The starting design was a 65-residue minibinder modelled against a PqqD family peptide modification chaperone from Niveispirillum sp. SYP-B3756. It paired a short strand with the edge of the target's sheet, laid two helices over that sheet, and reached the target's helices with an N-terminal loop. Every structure and binding outcome described here was computed, and none was measured.

Target sequence: MFLLQTGAIMTITSETRISQASPPPLFSEVDDEVVMLDVISGCYYNLDPVGSDIWKRLQNVMSVGELCAALQRDYNADAETIQHDVIPWLDQMLERDLIIIIN

Starting binder sequence: MLNFAFRYGKGKINVLPLDKELLTSDEEQLNYVREKVFQFHLAEGMDEERAQRYVDAAIELIKAQ

In silico complex, binder last:
């Protein structure tokens, strides 16, 4: 999260709409883990299985609230744990331009 | 069923910066990238056989550019 004196706080909320960048980096999977090569940044990325699941869901635009609800249904964790863990992960992906906010 | 475990290092995003000029089909440059990706995964604790599968995936992604 980044705070500017002259603007609003850049904060992810449950209403924030997100998707993979367009166009997304090329990716493949090894052992349920996404491997990506981002030619813009020149970075190789590897996501663990949970991050890989989230990445694939973000092939379609969804709100953070919708993402967290879907994860709660599919994983054995409560909503607070999911929100607490998912938002910092989304911040990292946004910071690296791997996902984008859709207005 | 996968457990949701970001707090203990799960959900980690592993990042390896590569020189963009090395992302080509030139075989010498590809061998450089193979070694970099391999050593990156070994340093993370991955065994050699598994690390090689990640290397192979990375090289196929470069060739698909």
């Amino acid at each position: 999260m980044f705070l500017l004196q002259t603007g609003a706080i850049m904060t992810i909320t449950s209403e924030t709409r997100i998707s993979q960048a367009s166009p997304p980096p090329l990716f493949s999977e090894v052992d349920d883990e996404v491997v990506m090569l981002d030619v813009i940044s020149g970075c190789y990325y590897n996501l663990d299985p949970v991050g890989s699941d989230i990445w694939k869901r973000l092939q379609n635009v969804m709100s953070v609230g919708e993402l967290c609800a879907a994860l709660q249904r599919d994983y054995n964790a409560d909503a607070e744990t999911i929100q607490h863990d998912v938002i910092p992960w989304l911040d990292q992906m946004l910071e690296r331009d791997l996902i984008i906010i859709i207005n | 069923m996968l457990n949701f475990a970001f707090r203990y290092g799960k959900g980690k995003i592993n990042v390896l910066p590569l020189d963009k000029e090395l992302l080509t089909s030139d075989e010498e440059q590809l061998n450089y990238v193979r070694e970099k990706v391999f050593q990156f995964h070994l340093a993370e604790g991955m065994d050699e056989e598994r690390a090689q599968r990640y290397v192979d995936a990375a090289i196929e992604l470069i060739k698909a550019q």

The binder's Asn14, Leu16 and Leu18 made backbone hydrogen bonds to target Asn46, Tyr44 and Gly42, respectively. Its Val37, Phe40, His41 and Ala58 gathered around target Tyr44, while its Phe4 and Phe6 lay against the target's helices. Each round changed the running best, initially this design, and was compared with it. Replacements were always in the binder, and target residues are labelled as such.

Round 1 combined p.Phe4Leu, p.Val15Met and p.Lys20Glu. Phe4 had rested on a patch including target Val50, Tyr75 and Ile82, Val15 on target Cys43, Tyr45 and Arg96, and Lys20 on the target's Ile40–Gly42 turn. Computed binding stayed about level. Met15 kept valine's partners, Leu4 found no steady contact, and Glu20 only grazed target Val39, suggesting that the lost contacts contributed little.

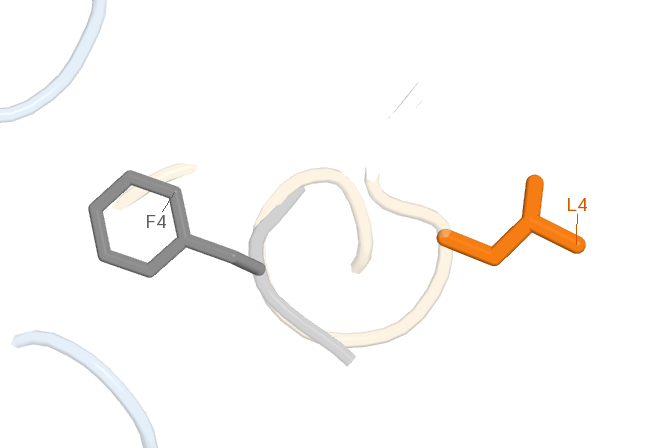
Close-up of p.Phe4Leu with the old binder overlaid on the new pose (old side chain gray, new orange, target residues blue in close-ups), with no target residue near enough to draw. Each close-up shows one of several predicted models, with close polar atoms joined by dashes; the text follows the consensus of the predictions, so the two can differ.

Round 2 tested p.Phe4Leu alone, removing the ring that lay on the target's helices. It was predicted to be harmless. Leu4 again lacked a steady partner, but binder Phe6 picked up target Val86 and may have compensated.

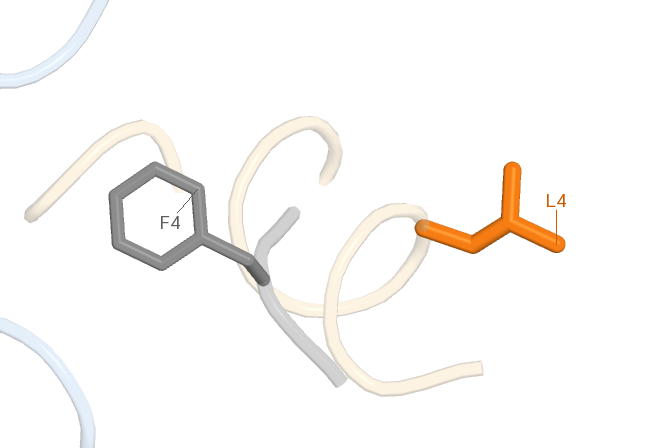
p.Phe4Leu, with the old binder overlaid on the new pose and no target residue within drawing range.

In round 3, p.Ile13Arg replaced a strand residue nestled against target Leu47, Trp89, Gln92 and Met93. The score hardly moved. Arg13 held no steady contact, and binder Asn14 lost its side-chain hydrogen bond to target Asn46. The contacts did not explain why giving up this hydrophobic packing cost so little.

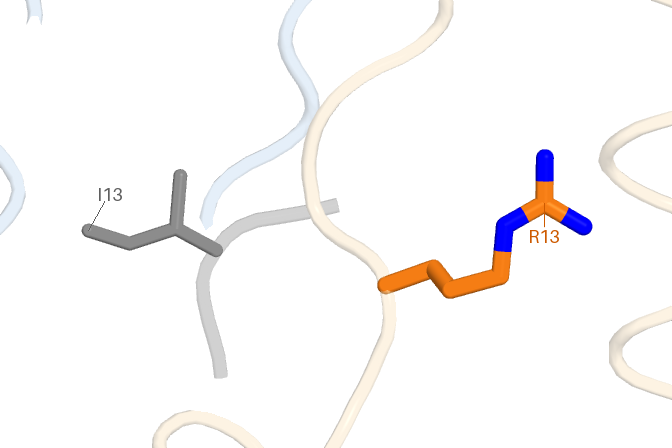
p.Ile13Arg, with the old binder overlaid on the new pose and no target residue close enough to show.

Round 4 brought together p.Leu16Tyr, p.Ala58Tyr and p.Gln65Met. Leu16 and Ala58 had both touched target Tyr44, and Gln65 had touched target Val39. The variant was predicted to bind more weakly. Tyr16 kept leucine's contacts, Tyr58 added target Val35 and Leu37, and Met65 added target Leu37, but the pose shifted and binder Phe4 lost much of its packing. Extra bulk around target Tyr44 may have displaced the binder, though no single replacement could be blamed.

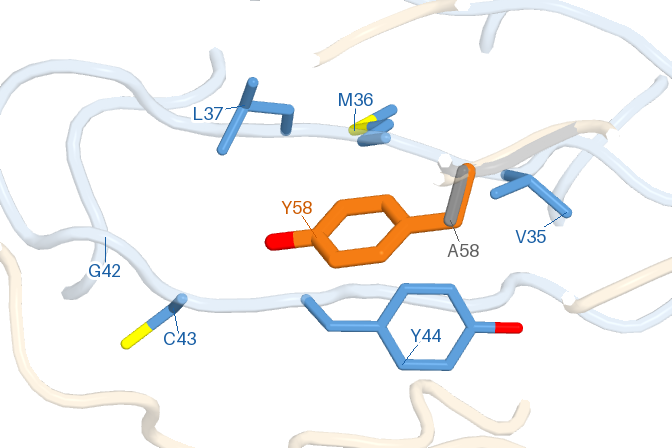
p.Ala58Tyr with target Val35, Met36, Leu37, Gly42, Cys43 and Tyr44.

Round 5 changed only the small second-helix residue facing target Tyr44, with p.Ala58Lys. Computed binding went down sharply. Lys58 touched target Val35 and Tyr44 and made a backbone hydrogen bond with the latter, but binder Val37 and Phe40 lost hold of that tyrosine, and binder His41 no longer packed against target Asn46. As with tyrosine in round 4, a larger side chain probably crowded a snug site, and burying a charge may have added to the cost.

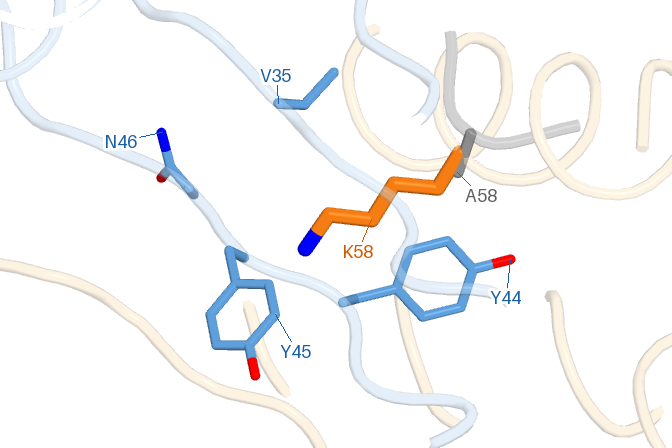
p.Ala58Lys with target Val35, Tyr44, Tyr45 and Asn46.

Round 6 introduced p.Gly11Leu in the loop before the strand, where glycine had offered only backbone hydrogen bonds to target Asp48 and Trp89. The replacement was predicted to be helpful, and this design became the running best. Leu11 settled among target Val50, Ile54, Asp85, Val86 and Trp89, while binder Phe4 gave up target Val50. The leucine probably filled a largely hydrophobic pocket between the target's helices that glycine, having no side chain, could not occupy.

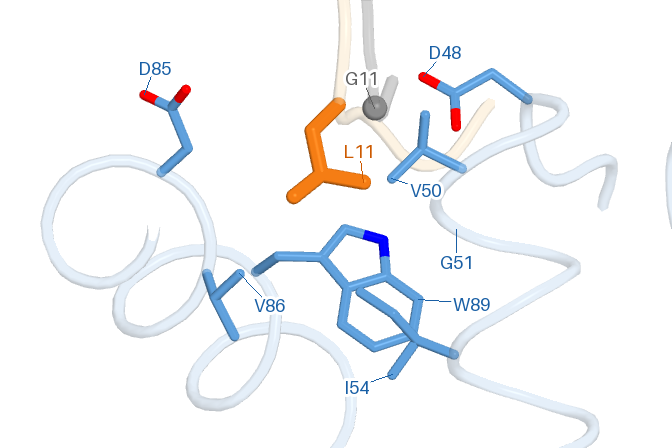
p.Gly11Leu with target Asp48, Val50, Gly51, Ile54, Asp85, Val86 and Trp89.

Round 7, now on the Leu11 design, tried p.Lys20Pro. The lysine had hydrogen-bonded to the backbone of target Ile40 and leaned on target Ser41 and Gly42. Computed binding was essentially unchanged. Pro20 touched only target Gly42, so the hydrogen bond seemed dispensable, as in round 1.

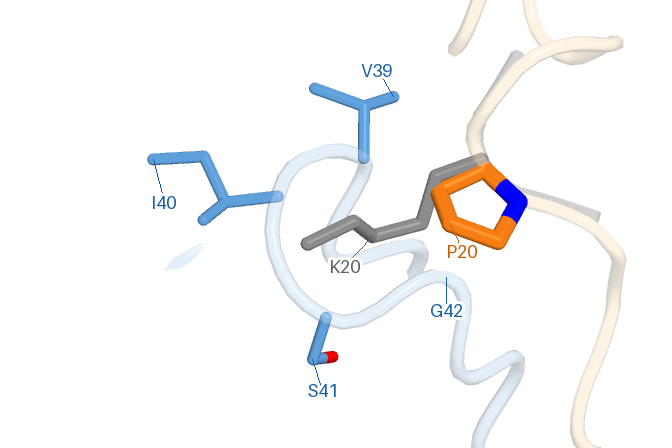
p.Lys20Pro with target Val39, Ile40, Ser41 and Gly42.

In round 8, p.Leu2Pro altered a residue that by then only brushed target Tyr75. The design scored about level with the running best. Pro2 had no steady contact, and this end of the chain probably had little to lose.

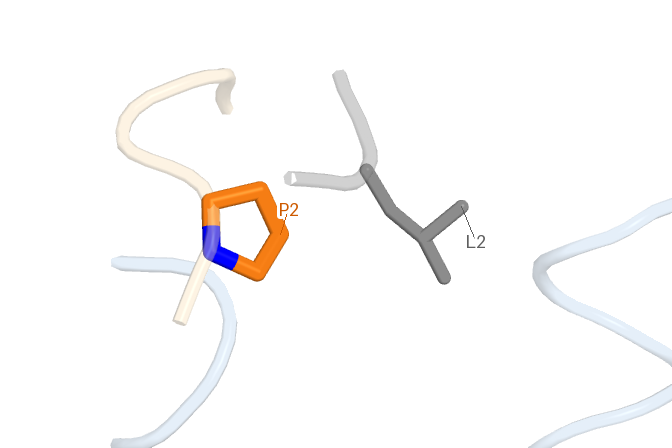
p.Leu2Pro, with the old binder overlaid on the new pose and no target residue near enough to draw.

Round 9 combined p.Leu16Ile, p.Val37Ala and p.Ala64Ser. Leu16 and Val37 had packed against target Tyr44, while Ala64 had grazed target Leu26. The result was inferior by the score. Ile16 and Ser64 kept the earlier contacts, but Ala37 scarcely reached target Tyr44, and binder Phe40 lost it too. Thinner packing around that ring was a plausible cause, although the replacements were not separated.

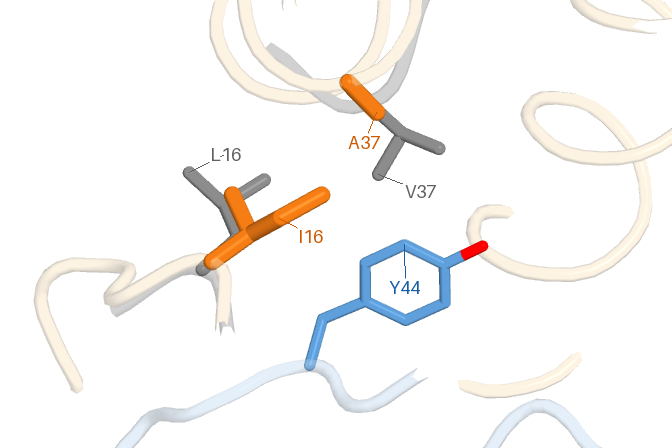
p.Leu16Ile and p.Val37Ala with target Tyr44.

Round 10 applied p.Ala64Gly near the end of the second helix, where alanine had lightly touched target Leu26. It was predicted to be harmless. Gly64 made no steady contact and binder Gln65 let go of target Val39, suggesting that the helix tip mattered little.

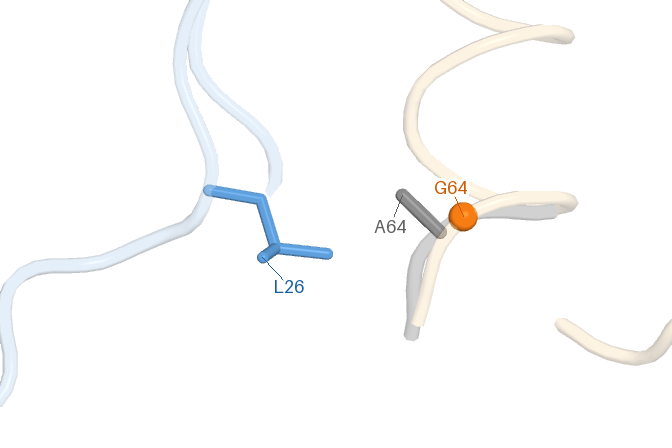
p.Ala64Gly with target Leu26.

Round 11 grouped p.Asn14Ile, p.Pro17Tyr and p.Arg53Glu. Asn14 had bonded to target Asn46 through both backbone and side chain, and Pro17 had skimmed target Gly42 and Cys43. Arg53 had touched target Val30 and formed a salt bridge with target Asp31. Computed binding held roughly steady. Ile14 preserved the backbone pairing, Tyr17 packed against target Cys43 and hydrogen-bonded to target Arg96, and Glu53 put a like charge beside target Asp31. Gains and losses may have cancelled.

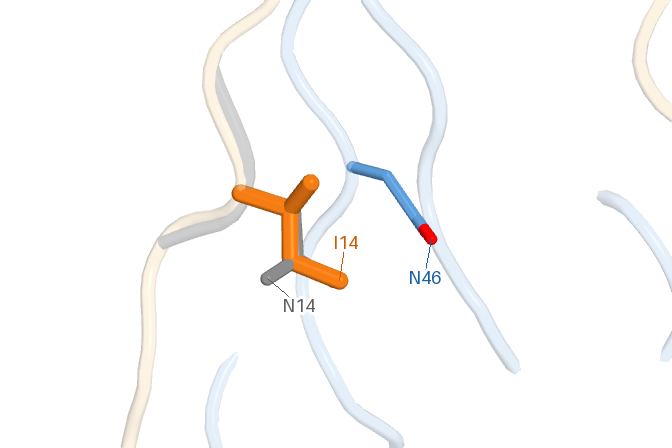
p.Asn14Ile with target Asn46.

Round 12 made p.Phe6Leu, p.Leu16Glu and p.Pro17Ala. Phe6 had lain on target Val50 and Asp85, Leu16 had paired with and packed against target Tyr44, and Pro17 had been marginal at target Gly42 and Cys43. Computed binding went down. Leu6 had no steady partner, while Glu16 and Ala17 kept their predecessors' contacts. A carboxylate in the mostly nonpolar cluster around target Tyr44 could have been costly, but this was not tested alone.

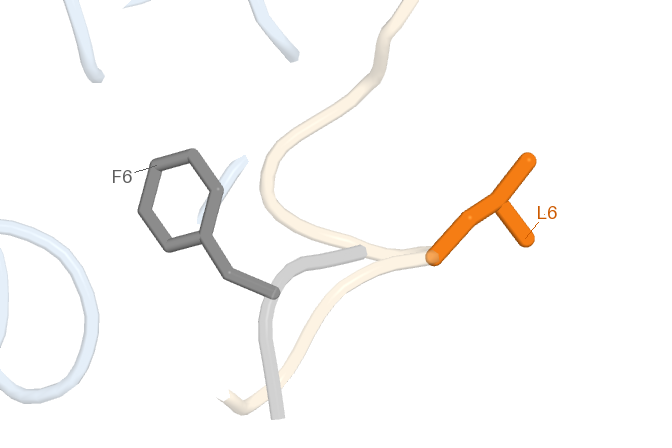
p.Phe6Leu, with the old binder overlaid on the new pose and no target residue within drawing range.

In round 13, p.Leu18Gln changed the residue just past the strand, whose backbone had bonded to target Gly42. The replacement was predicted to be harmful. Gln18 had no steady contact, the pose shifted, and binder Leu11 lost target Val50, Val86 and Trp89. Glutamine can make the same backbone bond, so the leucine side chain had probably helped hold the loop in position.

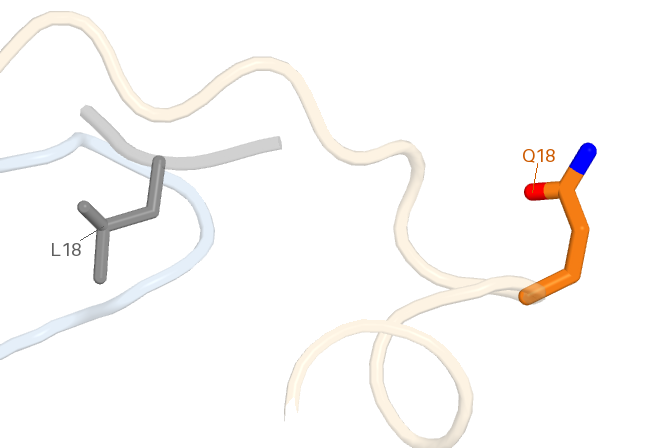
p.Leu18Gln, with the old binder overlaid on the new pose and no target residue close enough to show.

Round 14 tried p.Arg53Lys at the residue that touched target Val30 and formed a salt bridge with target Asp31. The score was much the same. Lys53 kept both interactions, as might be expected of another long, positive side chain, although round 11 had suggested that even the charge was not essential.

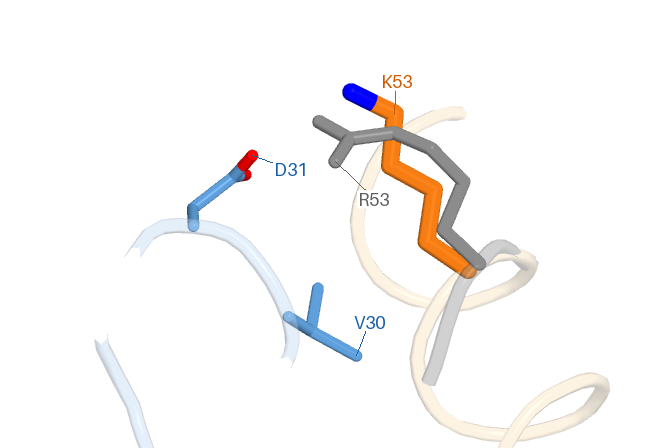
p.Arg53Lys with target Val30 and Asp31.

Round 15 combined p.Asn3Val, p.Leu18Tyr and p.Lys20Arg. Asn3 had brushed target Val50 and Tyr75, Leu18 had bonded to target Gly42, and Lys20 had engaged the target's Ile40–Gly42 turn. Weaker binding was predicted. Val3 had no steady contact, Tyr18 kept the backbone bond and added packing on target Leu37, Gly42 and Cys43, and Arg20 bonded to the backbone of target Val39. Farther along, binder Ile13 lost target Trp89 and Met93. As in round 13, changing Leu18 may have disturbed the strand's seating, though here it was not isolated.

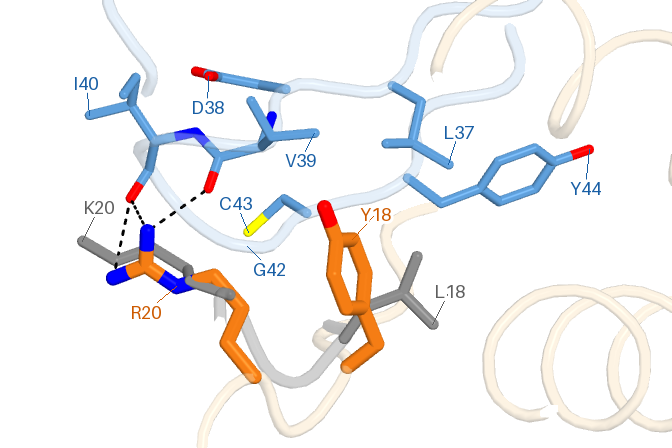
p.Leu18Tyr and p.Lys20Arg with target Leu37, Asp38, Val39, Ile40, Gly42, Cys43 and Tyr44.

Round 16 tested p.Phe6Leu by itself, removing the ring from target Val50 and Asp85. Computed binding barely changed. Leu6 packed against target Val50 and Tyr75, so a smaller hydrophobic residue apparently sufficed. This pointed to the other replacements, or the combination, as the source of the drop in round 12.

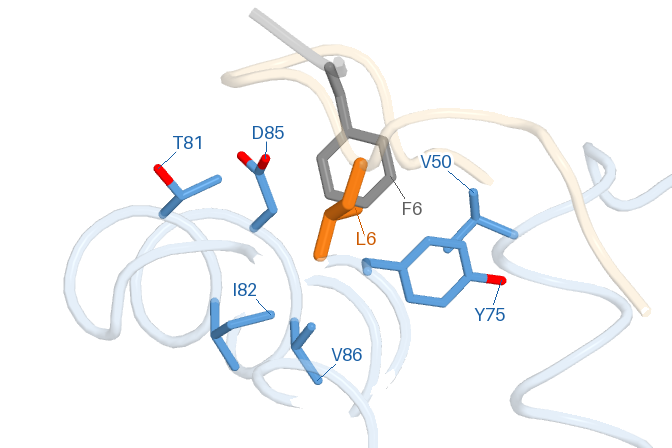
p.Phe6Leu, with the old binder overlaid on the new pose, alongside target Val50, Tyr75, Thr81, Ile82, Asp85 and Val86.

In round 17, p.Lys10Arg changed a loop residue in faint contact with target Asp48. It was predicted to be harmless. Arg10 found no steady partner, and the charge was conserved at what seemed a peripheral position.

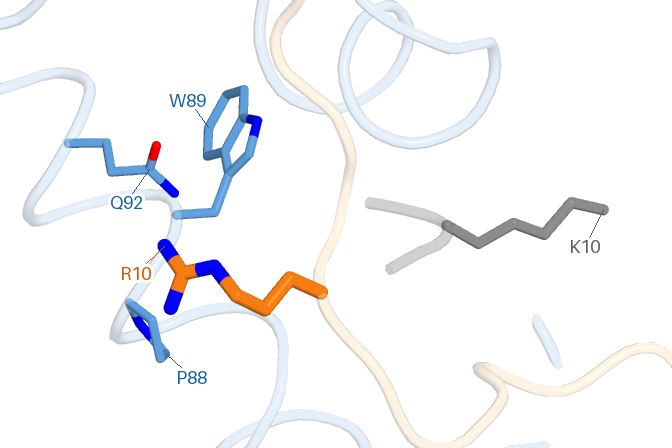
p.Lys10Arg with target Pro88, Trp89 and Gln92.

Round 18 brought in p.Asn14Arg, p.Asp19Gly and p.Tyr54Lys. Asn14 had bonded to target Asn46, and Asp19 had lacked a steady contact. Tyr54 had packed against target Val30, Glu33 and Val35, hydrogen-bonding to Glu33 and to the backbone of Val30. The variant was predicted to bind more tightly and became the running best. Arg14 kept only the backbone pairing, while Gly19 gained a backbone hydrogen bond to target Gly42. Lys54 retained the packing and formed a salt bridge with target Glu33, as binder Arg50 lost its bridges to target Asp31 and Glu33. Glycine's flexibility may have let the loop approach, and lysine plausibly suited the acidic patch, but the credit could not be divided.

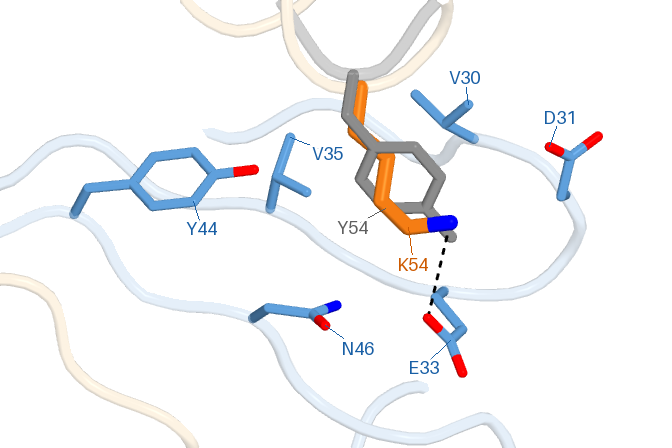
p.Tyr54Lys with target Val30, Asp31, Glu33, Val35, Tyr44 and Asn46.

Round 19 added p.Phe6Tyr, p.Lys10Arg and p.Leu23Ala to that design. Phe6 now spread over a patch including target Val50, Tyr75, Ile82 and Val86, Lys10 grazed target Asp48, and Leu23 lay on target Leu37, Val39 and Gly42. Computed binding remained about the same. Tyr6 kept only target Val50, Arg10 stayed marginal, and Ala23 lost steady contact. Binder Leu22 moved onto target Leu37 and Gly42, perhaps standing in for Leu23.

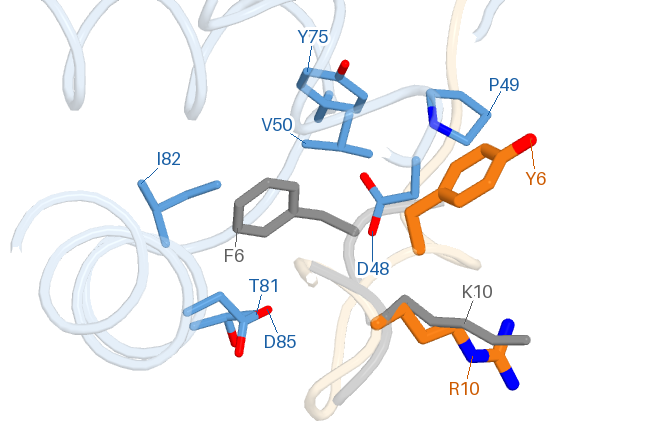
p.Phe6Tyr and p.Lys10Arg with target Asp48, Pro49, Val50, Tyr75, Thr81, Ile82 and Asp85.

The overall best was the round 18 design, carrying p.Gly11Leu, p.Asn14Arg, p.Asp19Gly and p.Tyr54Lys. It was superior to the start by the score, and its interface was predicted with confidence.

Final binder sequence: MLNFAFRYGKLKIRVLPLGKELLTSDEEQLNYVREKVFQFHLAEGMDEERAQRKVDAAIELIKAQ

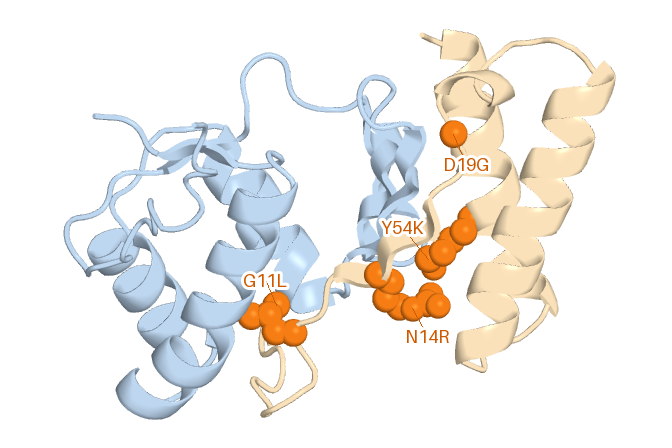
The whole final complex, with the target pale blue, the binder pale orange and side chains that differ from the start as orange spheres.

Against this target, the predictions favored backbone pairing from binder positions 14, 16, 18 and 19 to target Asn46, Tyr44 and Gly42, together with a hydrophobic side chain such as leucine at position 11, in the pocket by target Val50, Val86 and Trp89. They favored close packing around target Tyr44 from binder Leu16, Val37, Phe40, His41 and a small Ala58. Every variant that altered position 16 scored lower, though always with other replacements present. Binder Leu61 covered the target's sheet around Phe27 and Val35 but was never varied.

Arg14, the flexible Gly19 and the positive Lys54 facing target Glu33 were favored as a set, while binder positions 2, 4, 6, 10, 13, 20, 53 and 64 each tolerated the single replacement tried. The predictions argued against replacing Leu18 with glutamine, more tentatively against tyrosine there or thinner packing at position 37, and most strongly against putting a long, charged side chain at position 58 beside target Tyr44.